The target is the bacterial peptide methionine sulfoxide reductase MsrA: MPRLLTLLLCLCPILAMAQQTATATFAGGCFWCMEQPFDQLPGVISTTVGYTGGKTKTPTYKAVSGGKTGHTEAVQIVYDPSKVSYKELLAIYWRNIDPTVSNKQFCDKGSQYRAEIFYHNQQQKQLAQQSKQDIINSKQVPKVVTPITKASKFYPAEDYHQNYYEKNPVRYKLYRKLCGRDKRLDELWD

The starting binder is a nanobody, numbered sequentially along its chain: QVQLVESGGGLVQAGGSLRLSCAASGFTFSNVVMWWYRQAPGKEREWVAAIYTGTGSTWYADSVKGRFTISRDNAKNTVYLQMNSLKPEDTAVYYCNVNFPSDMSPEYDYWGQGTQVTVSA

Folding the sequences together gives this model.
């Protein structure tokens, strides 16, 4: 009796695990300053600075700086939610803006320099609303007027604006100092 | 309209001194950042020194610290660069530049035509 040795090939299905990503969009005045706290954060895959929340199409830096497009400067963050949560991104966001003012941030005045949270889904809306209420309840700041709005089309800014804090470190540091951003943030959040 | 006119360049021996001037017009001088940049042949333009005309606060590149001094005269709308202990490596065209603190993007920069500094060995 010849025993046929059946070689059982163990075909283990290799499940290709696509990297899960999520998107967050925040406005807090100068998008050079908004990019820095997120760009090097573990779990953040990329940051892009740009324009959103307005009605004009294909906005440029000069058009938005004129203050009549309805757009604001913003940072869009692509992140791995298994490594950093939207709640953690919100905690960083609040610490990097002045929540007490409308249509400006620090030395930059106009609706194009407003603080705003742009939510991409219902969970982000709920977490953003809860984080705002938590700051109101803490009494750490006298008021919180930062709007929470459904995300709309995001227009990436010109290439020279991307990673500006790395590309132009002396100009960036001087801008931040002379604008008084860090001094005001310390007053608010110390 | 913004105008910046550099002067005071020339030929000097190593170890010598020069004083550059930048006369500014067409804007309110009392609340701006004034810069000196330089560009050597075949090299990228690099910053040298900066002054905030409001407070007189100054900043220097490491390569010139202790040798160069930026100053301003707000009554004359002028910034100066006193260059001491000059080296052949300081040979470049020196440019004056102005930024406004509310927006330091390149689209709002203004540049002078430059003044040549040549340091002989």
């Amino acid at each position: 009796m010849p025993r046929l040795l059946t070689l059982l090939l163990c075909l283990c299905p290799i499940l290709a695990m696509a990297q899960q990503t999520a998107t967050a969009t925040f406005a807090g005045g100068c998008f050079w300053c908004m990019e820095q706290p997120f760009d090097q954060l573990p779990g953040v895959i990329s940051t892009t600075v740009g324009y959103t929340g307005g009605k004009t199409k294909t906005p440029t830096y000069k058009a938005v700086s004129g203050g009549k497009t309805g757009h604001t400067e913003a940072v869009q963050i692509v992140y791995d939610p298994s490594k950093v949560s939207y709640k953690e991104l919100l905690a960083i966001y609040w610490r990097n803006i002045d929540p007490t003012v409308s249509n400006k941030q620090f030395c930059d005045k106009g609706s194009q320099y407003r603080a705003e949270i742009f939510y991409h889904n219902q969970q982000q809306k709920q977490l953003a609303q809860q984080s705002k209420q938590d700051i109101i309840n803490s009494k750490q700041v006298p008021k919180v007027v930062t709007p929470i709005t459904k995300a709309s089309k995001f227009y990436p800014a010109e290439d020279y604006h991307q990673n500006y804090y790395e590309k132009n470190p002396v100009r960036y540091k001087l801008y931040r100092k002379l604008c008084g951003r860090d001094k005001r943030l310390d007053e608010l959040w110390d | 309209q913004v105008q910046l006119v550099e002067s005071g360049g020339g030929l000097v021996q190593a170890g010598g001194s020069l004083r550059l001037s930048c006369a500014a017009s067409g804007f309110t001088f009392s609340n701006v950042v004034m810069w000196w940049y330089r560009q050597a042949p075949g090299k990228e333009r690099e910053w040298v020194a900066a002054i905030y005309t409001g407070t007189g606060s100054t900043w220097y590149a490491d390569s010139v610290k202790g040798r160069f001094t930026i100053s301003r005269d707000n009554a004359k709308n002028t910034v100066y660069l006193q260059m001491n202990s000059l080296k052949p490596e300081d040979t470049a065209v020196y440019y004056c530049n102005v930024n406004f603190p509310s927006d330091m993007s390149p689209e709002y920069d203004y540049w002078g035509q430059g003044t040549q500094v040549t340091v002989s060995a």

All structures and binding effects described here come from computational prediction, not from measurement.

## Round 1

Pro101→Leu + Ser105→Met changed the binder's CDR3 loop, where proline rested on the target's Leu178 and serine on its Trp32 and Tyr61. The resulting complex was predicted to be about as tight as the starting one. Leucine kept the Leu178 contact and methionine also reached the target's Tyr160 and His161, but the binder's Met104 lost a backbone hydrogen bond, perhaps cancelling any gain. Neither substitution was kept.

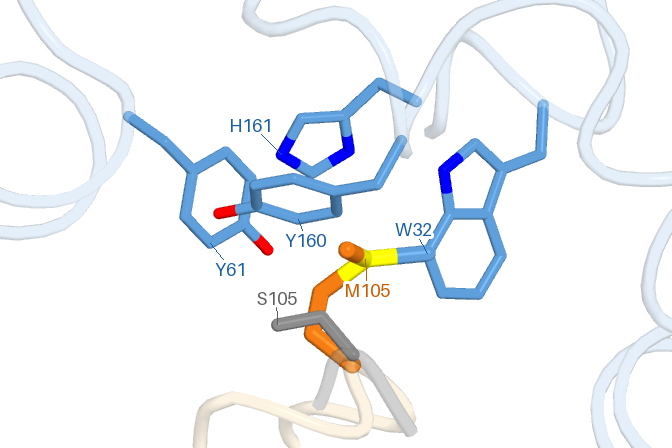
Ser105→Met beside Trp32, Tyr61, Tyr160 and His161, with the old side chain gray, the new one orange and target residues blue. Throughout, dashed lines are the polar contacts of just the one model drawn; a bond that most other predictions lack is treated as absent in the text.

## Round 2

Next came Asn99→Glu + Glu107→Leu in CDR3. Asparagine grazed the target's Arg171, while glutamate hydrogen-bonded to its Tyr160, close to the like-charged Glu158. Following these substitutions, the modelled complex was far less stable. No reliable binding arrangement emerged to explain why, and the parent sequence stayed.

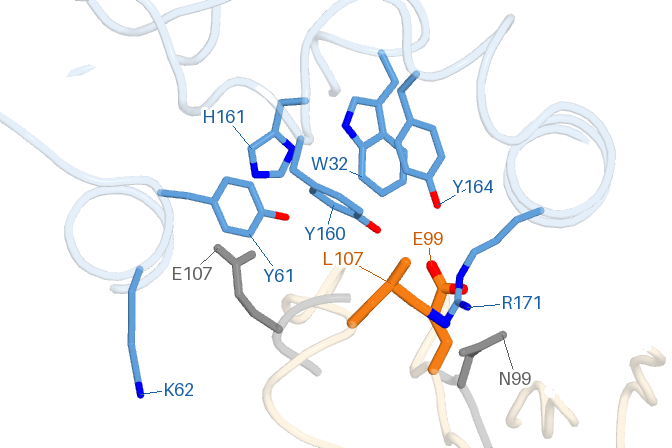
Asn99→Glu + Glu107→Leu near the target's Tyr61, Tyr160 and Arg171.

## Round 3

Val33→Ile + Asp103→Ser replaced a CDR1 valine that brushed the target's Leu174 and Leu178, and a CDR3 aspartate hydrogen-bonded to its Tyr61. Once both were introduced, the predicted interaction weakened sharply. The binder could not be placed with confidence, leaving the cause open, and the pair was dropped.

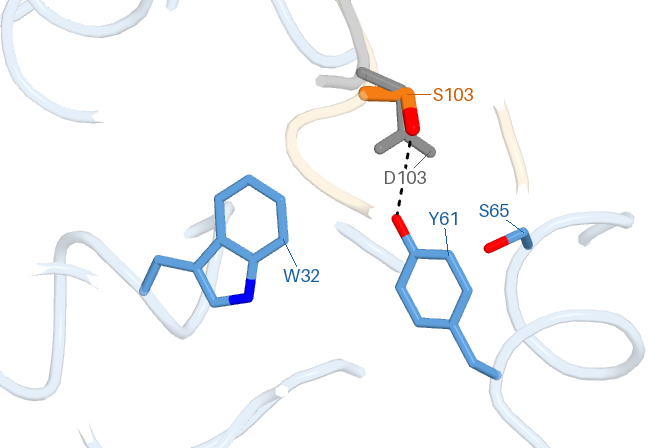
Asp103→Ser near the target's Trp32, Tyr61 and Ser65.

## Round 4

Asp103→Ser + Glu107→Gly removed acidic side chains that hydrogen-bonded to the target's Tyr61 and Tyr160, respectively. The complex was likely looser than the parent's, and the variant was discarded. Its geometry was uncertain. Ser103 had now appeared in two setbacks, though never alone.

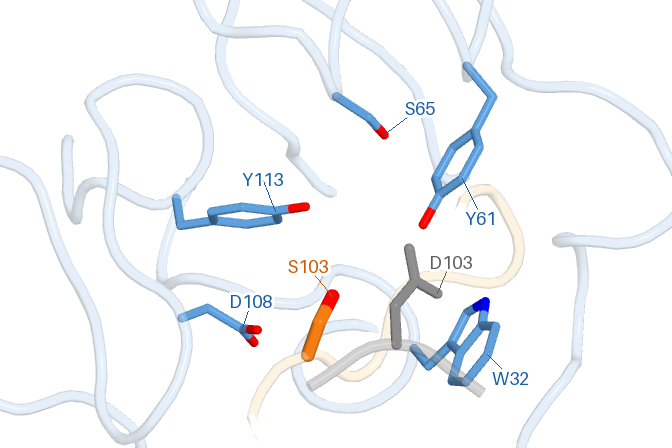
Asp103→Ser with the target's Tyr61, Ser65 and Tyr113.

## Round 5

Asn99→Met + Ser102→Leu put hydrophobic side chains in place of polar CDR3 residues that only skimmed the target's Arg171 and Asp108, respectively. The computed complex became more stable, and this variant became the parent sequence.

Methionine packed against the target's Arg171, Leu174 and Tyr175, while leucine lightly touched its Cys107, Leu178 and Cys179. The binder shifted, bringing its Val33 onto the target's Leu174 and its Pro106 onto Trp32, while its Asp103 left Tyr61. Better burial of greasy surface plausibly outweighed the hydrogen bonds given up.

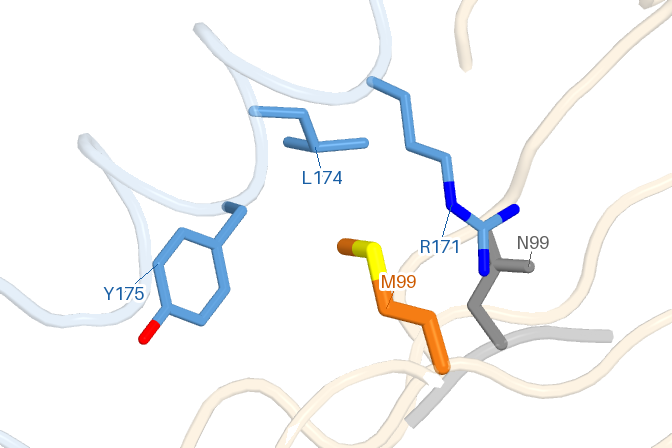
Asn99→Met beside the target's Arg171, Leu174 and Tyr175.

## Round 6

Val33→Gly + Tyr108→Asn shrank side chains in CDR1 and CDR3 that lay against the target's Leu174 and Tyr160, respectively. With both in place, the interaction was predicted to weaken greatly, so the parent stood. Lost packing was a possible cause, but no dependable structure supported it.

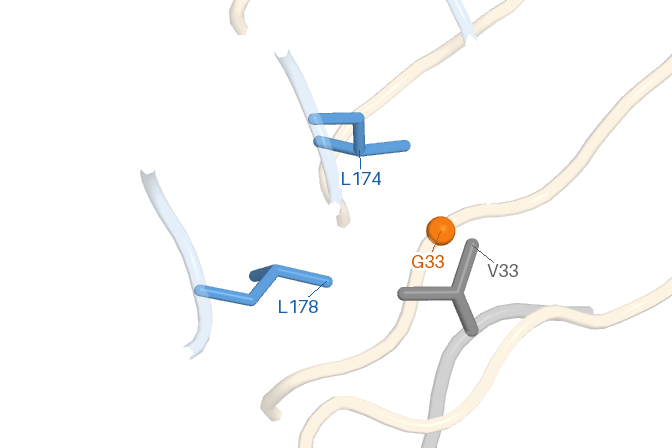
Val33→Gly near the target's Leu174 and Leu178.

## Round 7

Val33→Leu + Ser57→Glu lengthened the residue resting on the target's Leu174 and charged a CDR2 position that had no steady partner. The complex was likely tighter than the parent's, and both substitutions were carried forward. Leucine spanned the target's Leu174 and Leu178, and glutamate formed a salt bridge with its Lys177. Each suited the chemistry of this helix, so either or both could have helped.

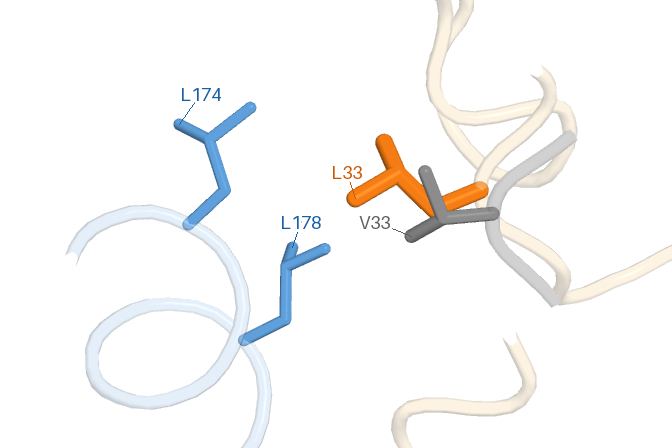
Val33→Leu beside the target's Leu174 and Leu178.

## Round 8

Pro101→Arg + Met104→Pro altered CDR3 residues that packed on the target's Leu178 and grazed its Asp108, respectively. The modelled complex was about equally stable, and the parent was retained. Arginine only brushed the target's Tyr175, and the new proline found no lasting contact. Together with round 1, this suggested that position 101 was tolerant.

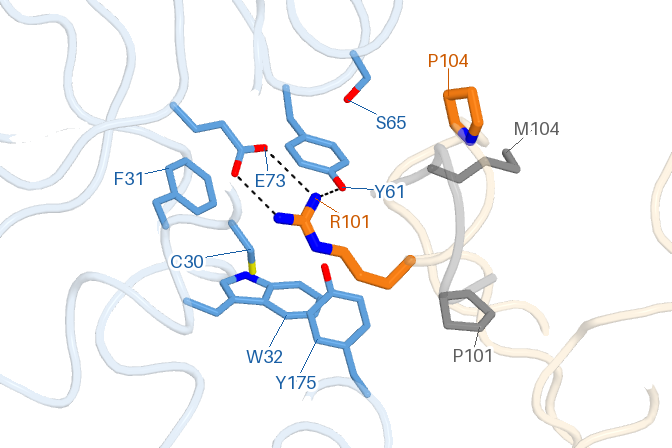
Pro101→Arg + Met104→Pro near the target's Trp32, Tyr61 and Tyr175, with the old binder overlaid on the new arrangement.

## Round 9

Glu107→Gly + Tyr108→Ile changed CDR3 neighbours. By now the glutamate made only glancing contact with the target's Tyr61, and the tyrosine had no consistent partner. Once they were replaced, the predicted interaction strengthened greatly, giving a new parent sequence.

Glycine's backbone hydrogen-bonded to the target's Tyr61, and isoleucine packed against the same residue. Glycine's small size and flexibility may have let the loop settle there. It had not rescued round 4, however, so any benefit probably depended on the surrounding sequence.

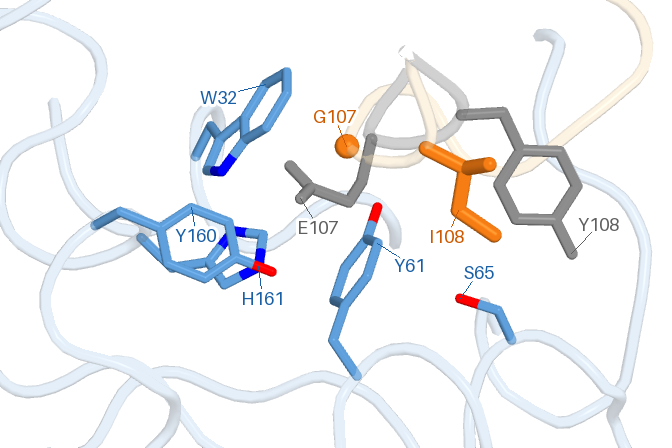
Glu107→Gly + Tyr108→Ile near the target's Trp32, Tyr61 and Tyr160.

## Round 10

Gly107→Met + Asp109→Asn changed the glycine bonded to the target's Tyr61 and neutralized a CDR3 aspartate salt-bridged to its Arg171. The complex was likely much looser, and the pair was rejected. Methionine scarcely met Tyr61, while asparagine hydrogen-bonded to the target's Tyr160 and Arg171. The binder's Leu102, Ser105 and Ile108 all lost contacts, suggesting a disturbance along the loop.

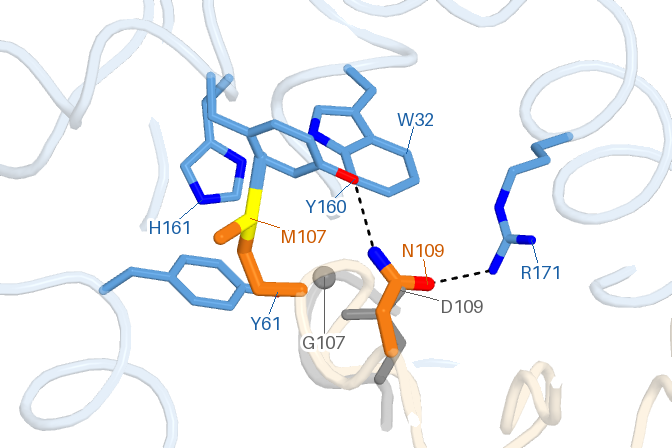
Gly107→Met + Asp109→Asn near the target's Tyr61, Tyr160 and Arg171.

## Round 11

Glu57→Pro + Gly107→Leu replaced the salt-bridge partner of the target's Lys177 and the glycine bonded to its Tyr61. The computed complex was much less stable, so the parent remained.

Leucine kept the backbone bond and packed on the target's Trp32 and Tyr61, and the binder's Ile108 gained a backbone bond to Tyr61. But the salt bridge vanished, and the binder's Leu102 and Ser105 lost contacts. Those losses apparently mattered more.

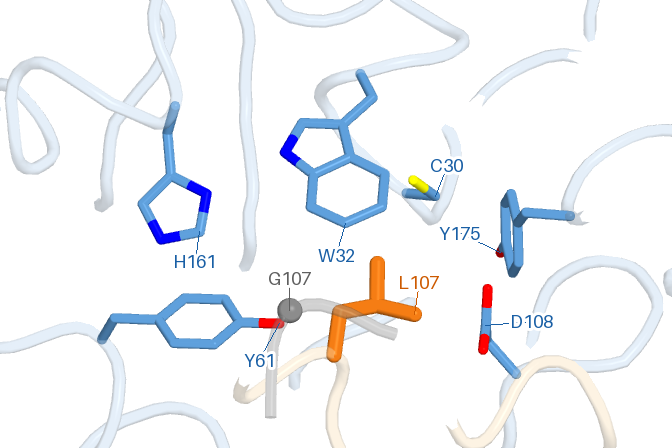
Gly107→Leu beside the target's Trp32 and Tyr61.

## Round 12

Trp35→Ile + Pro106→Val changed a CDR1 tryptophan lying across the target's Val170, Arg171 and Leu174, and a CDR3 proline against its Trp32 and Tyr175. The predicted interaction weakened markedly, and neither was kept. Both new residues lacked steady contacts. The binder moved, and its Tyr37 and Asn97 lost their hydrogen bonds to the target's Arg171. The broad indole, the rigid proline or both had probably anchored it.

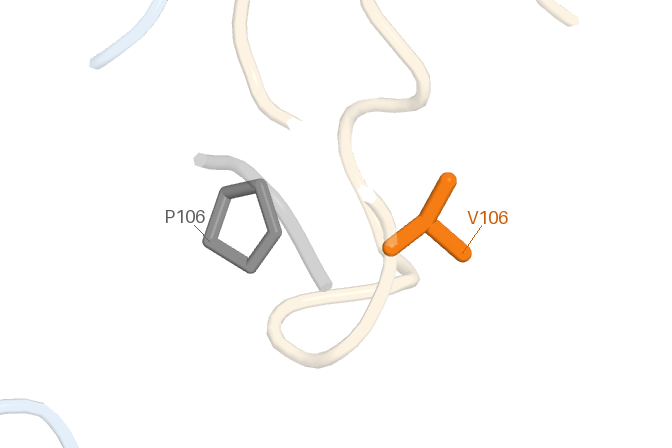
Pro106→Val with the old binder overlaid on the new arrangement and no target residue close enough to draw.

## Round 13

Met99→Gln + Met104→Asp made two CDR3 methionines polar. The first packed on the target's Trp32, Arg171 and Tyr175, and the second brushed its Asp108. The complex was likely far looser, and the variant was set aside. Glutamine hydrogen-bonded to Arg171 but lost the aromatic contacts, while the new aspartate sat near the like-charged Asp108. Poorer packing and repulsion could both have contributed.

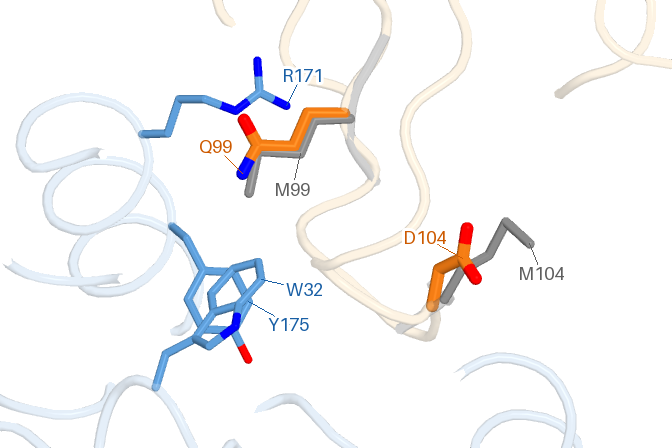
Met99→Gln + Met104→Asp with the target's Trp32, Arg171 and Tyr175.

## Round 14

Leu102→Ser + Gly107→Glu restored starting residues where leucine packed on the target's Cys107 and glycine bonded to its Tyr61. The modelled complex became far less stable, and the parent stood. Both replacements made only faint contact, and the binder's Ser105 and Ile108 came off Tyr61. A side chain at binder position 107 again seemed hard to accommodate.

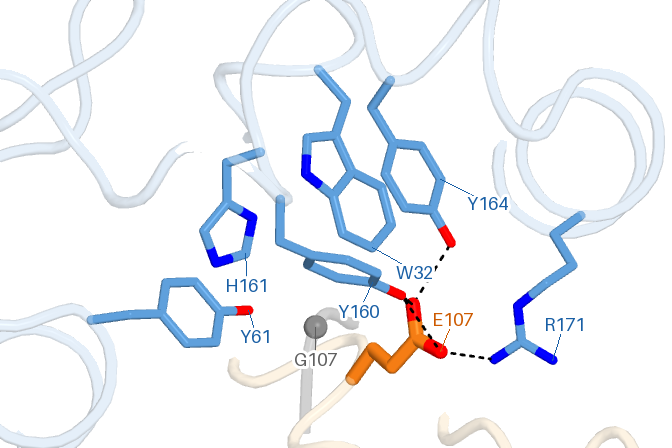
Gly107→Glu near the target's Trp32, Tyr61 and Arg171.

## Round 15

Leu33→Phe + Leu102→Phe enlarged binder leucines that touched the target's Leu174 and Leu178, and its Cys107, respectively. The interaction was predicted to weaken greatly, so both leucines stayed. The rings kept those contacts, and Phe102 added Leu178, but the binder's Tyr37 lost its bond to the target's Arg171. The contacts explained little, though crowding was possible.

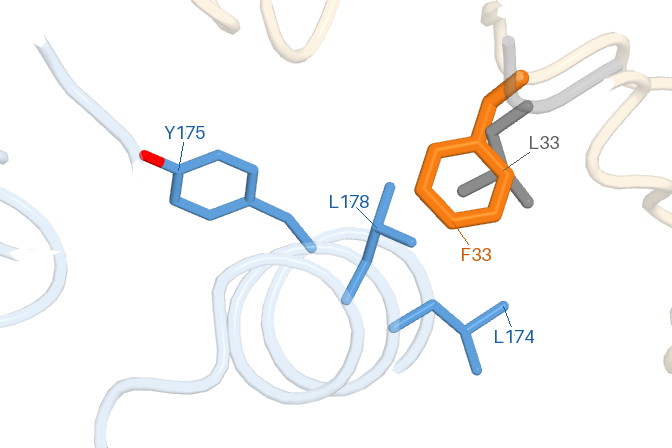
Leu33→Phe beside the target's Leu174, Tyr175 and Leu178.

## Round 16

Ser105→Ala + Asp109→Ala trimmed a CDR3 serine hydrogen-bonded to the target's Ser65 and Tyr113, and the aspartate paired with its Arg171. The complex was likely looser, and the pair was not adopted. Ala105 packed on the target's Tyr61 as serine had, but Ala109 had no steady partner. The missing polar bonds probably accounted for the decline.

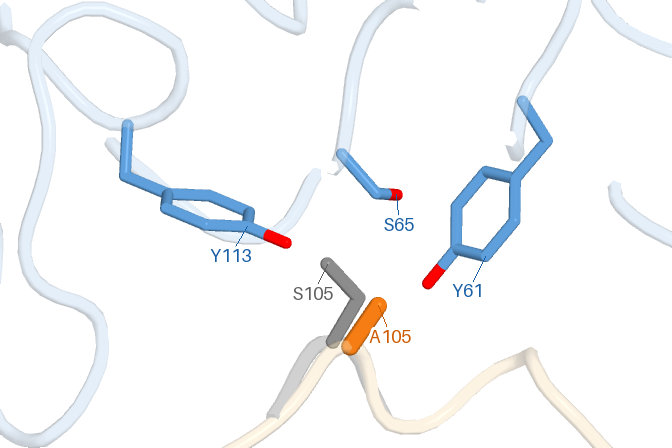
Ser105→Ala beside the target's Tyr61, Ser65 and Tyr113.

## Round 17

Tyr52→Arg + Pro106→Val replaced a CDR2 tyrosine on the target's Leu178 and the proline against its Trp32 and Tyr175. The computed complex was far less stable, and the parent was kept. No trustworthy structure emerged, though Val106 had also accompanied the large loss in round 12.

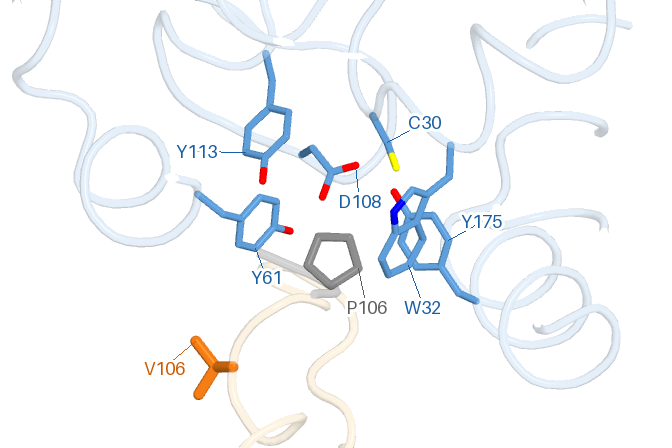
Pro106→Val near the target's Trp32, Tyr61 and Tyr175, with the variant overlaid on the parent's arrangement.

## What the predictions favor

The best design came from round 9 and carried Val33→Leu + Ser57→Glu + Asn99→Met + Ser102→Leu + Glu107→Gly + Tyr108→Ile. It had a confidently modelled interface and was predicted to bind far better than the start.

Its sequence was: QVQLVESGGGLVQAGGSLRLSCAASGFTFSNVLMWWYRQAPGKEREWVAAIYTGTGETWYADSVKGRFTISRDNAKNTVYLQMNSLKPEDTAVYYCNVMFPLDMSPGIDYWGQGTQVTVSA

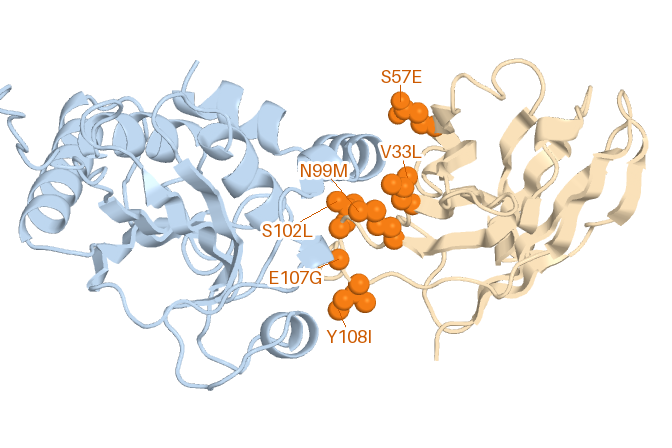
The final complex, with the target pale blue, the binder pale orange and substituted side chains as orange spheres.

The predictions favored hydrophobic cover for the target's helical Val170, Leu174 and Leu178, supplied by the binder's Leu33, Trp35, Trp47, Tyr52 and Trp59. Binder Met99 and Pro106 suited the target's Trp32 and Tyr175, and Leu102 suited its Cys107. Around the target's Tyr61, they favored a compact loop of Ser105 with its hydroxyl, Gly107 and aliphatic Ile108. Acidic binder residues at 57 and 109 matched the target's Lys177 and Arg171, with the binder's Tyr37 and Asn97 also hydrogen-bonding to that arginine.

Because substitutions came in pairs, individual blame remained uncertain. Still, the predictions argued against polar residues at binder position 99, phenylalanines at 33 and 102, replacing Trp35 or Pro106, removing the salt bridges, and adding bulk at 107 in the final loop.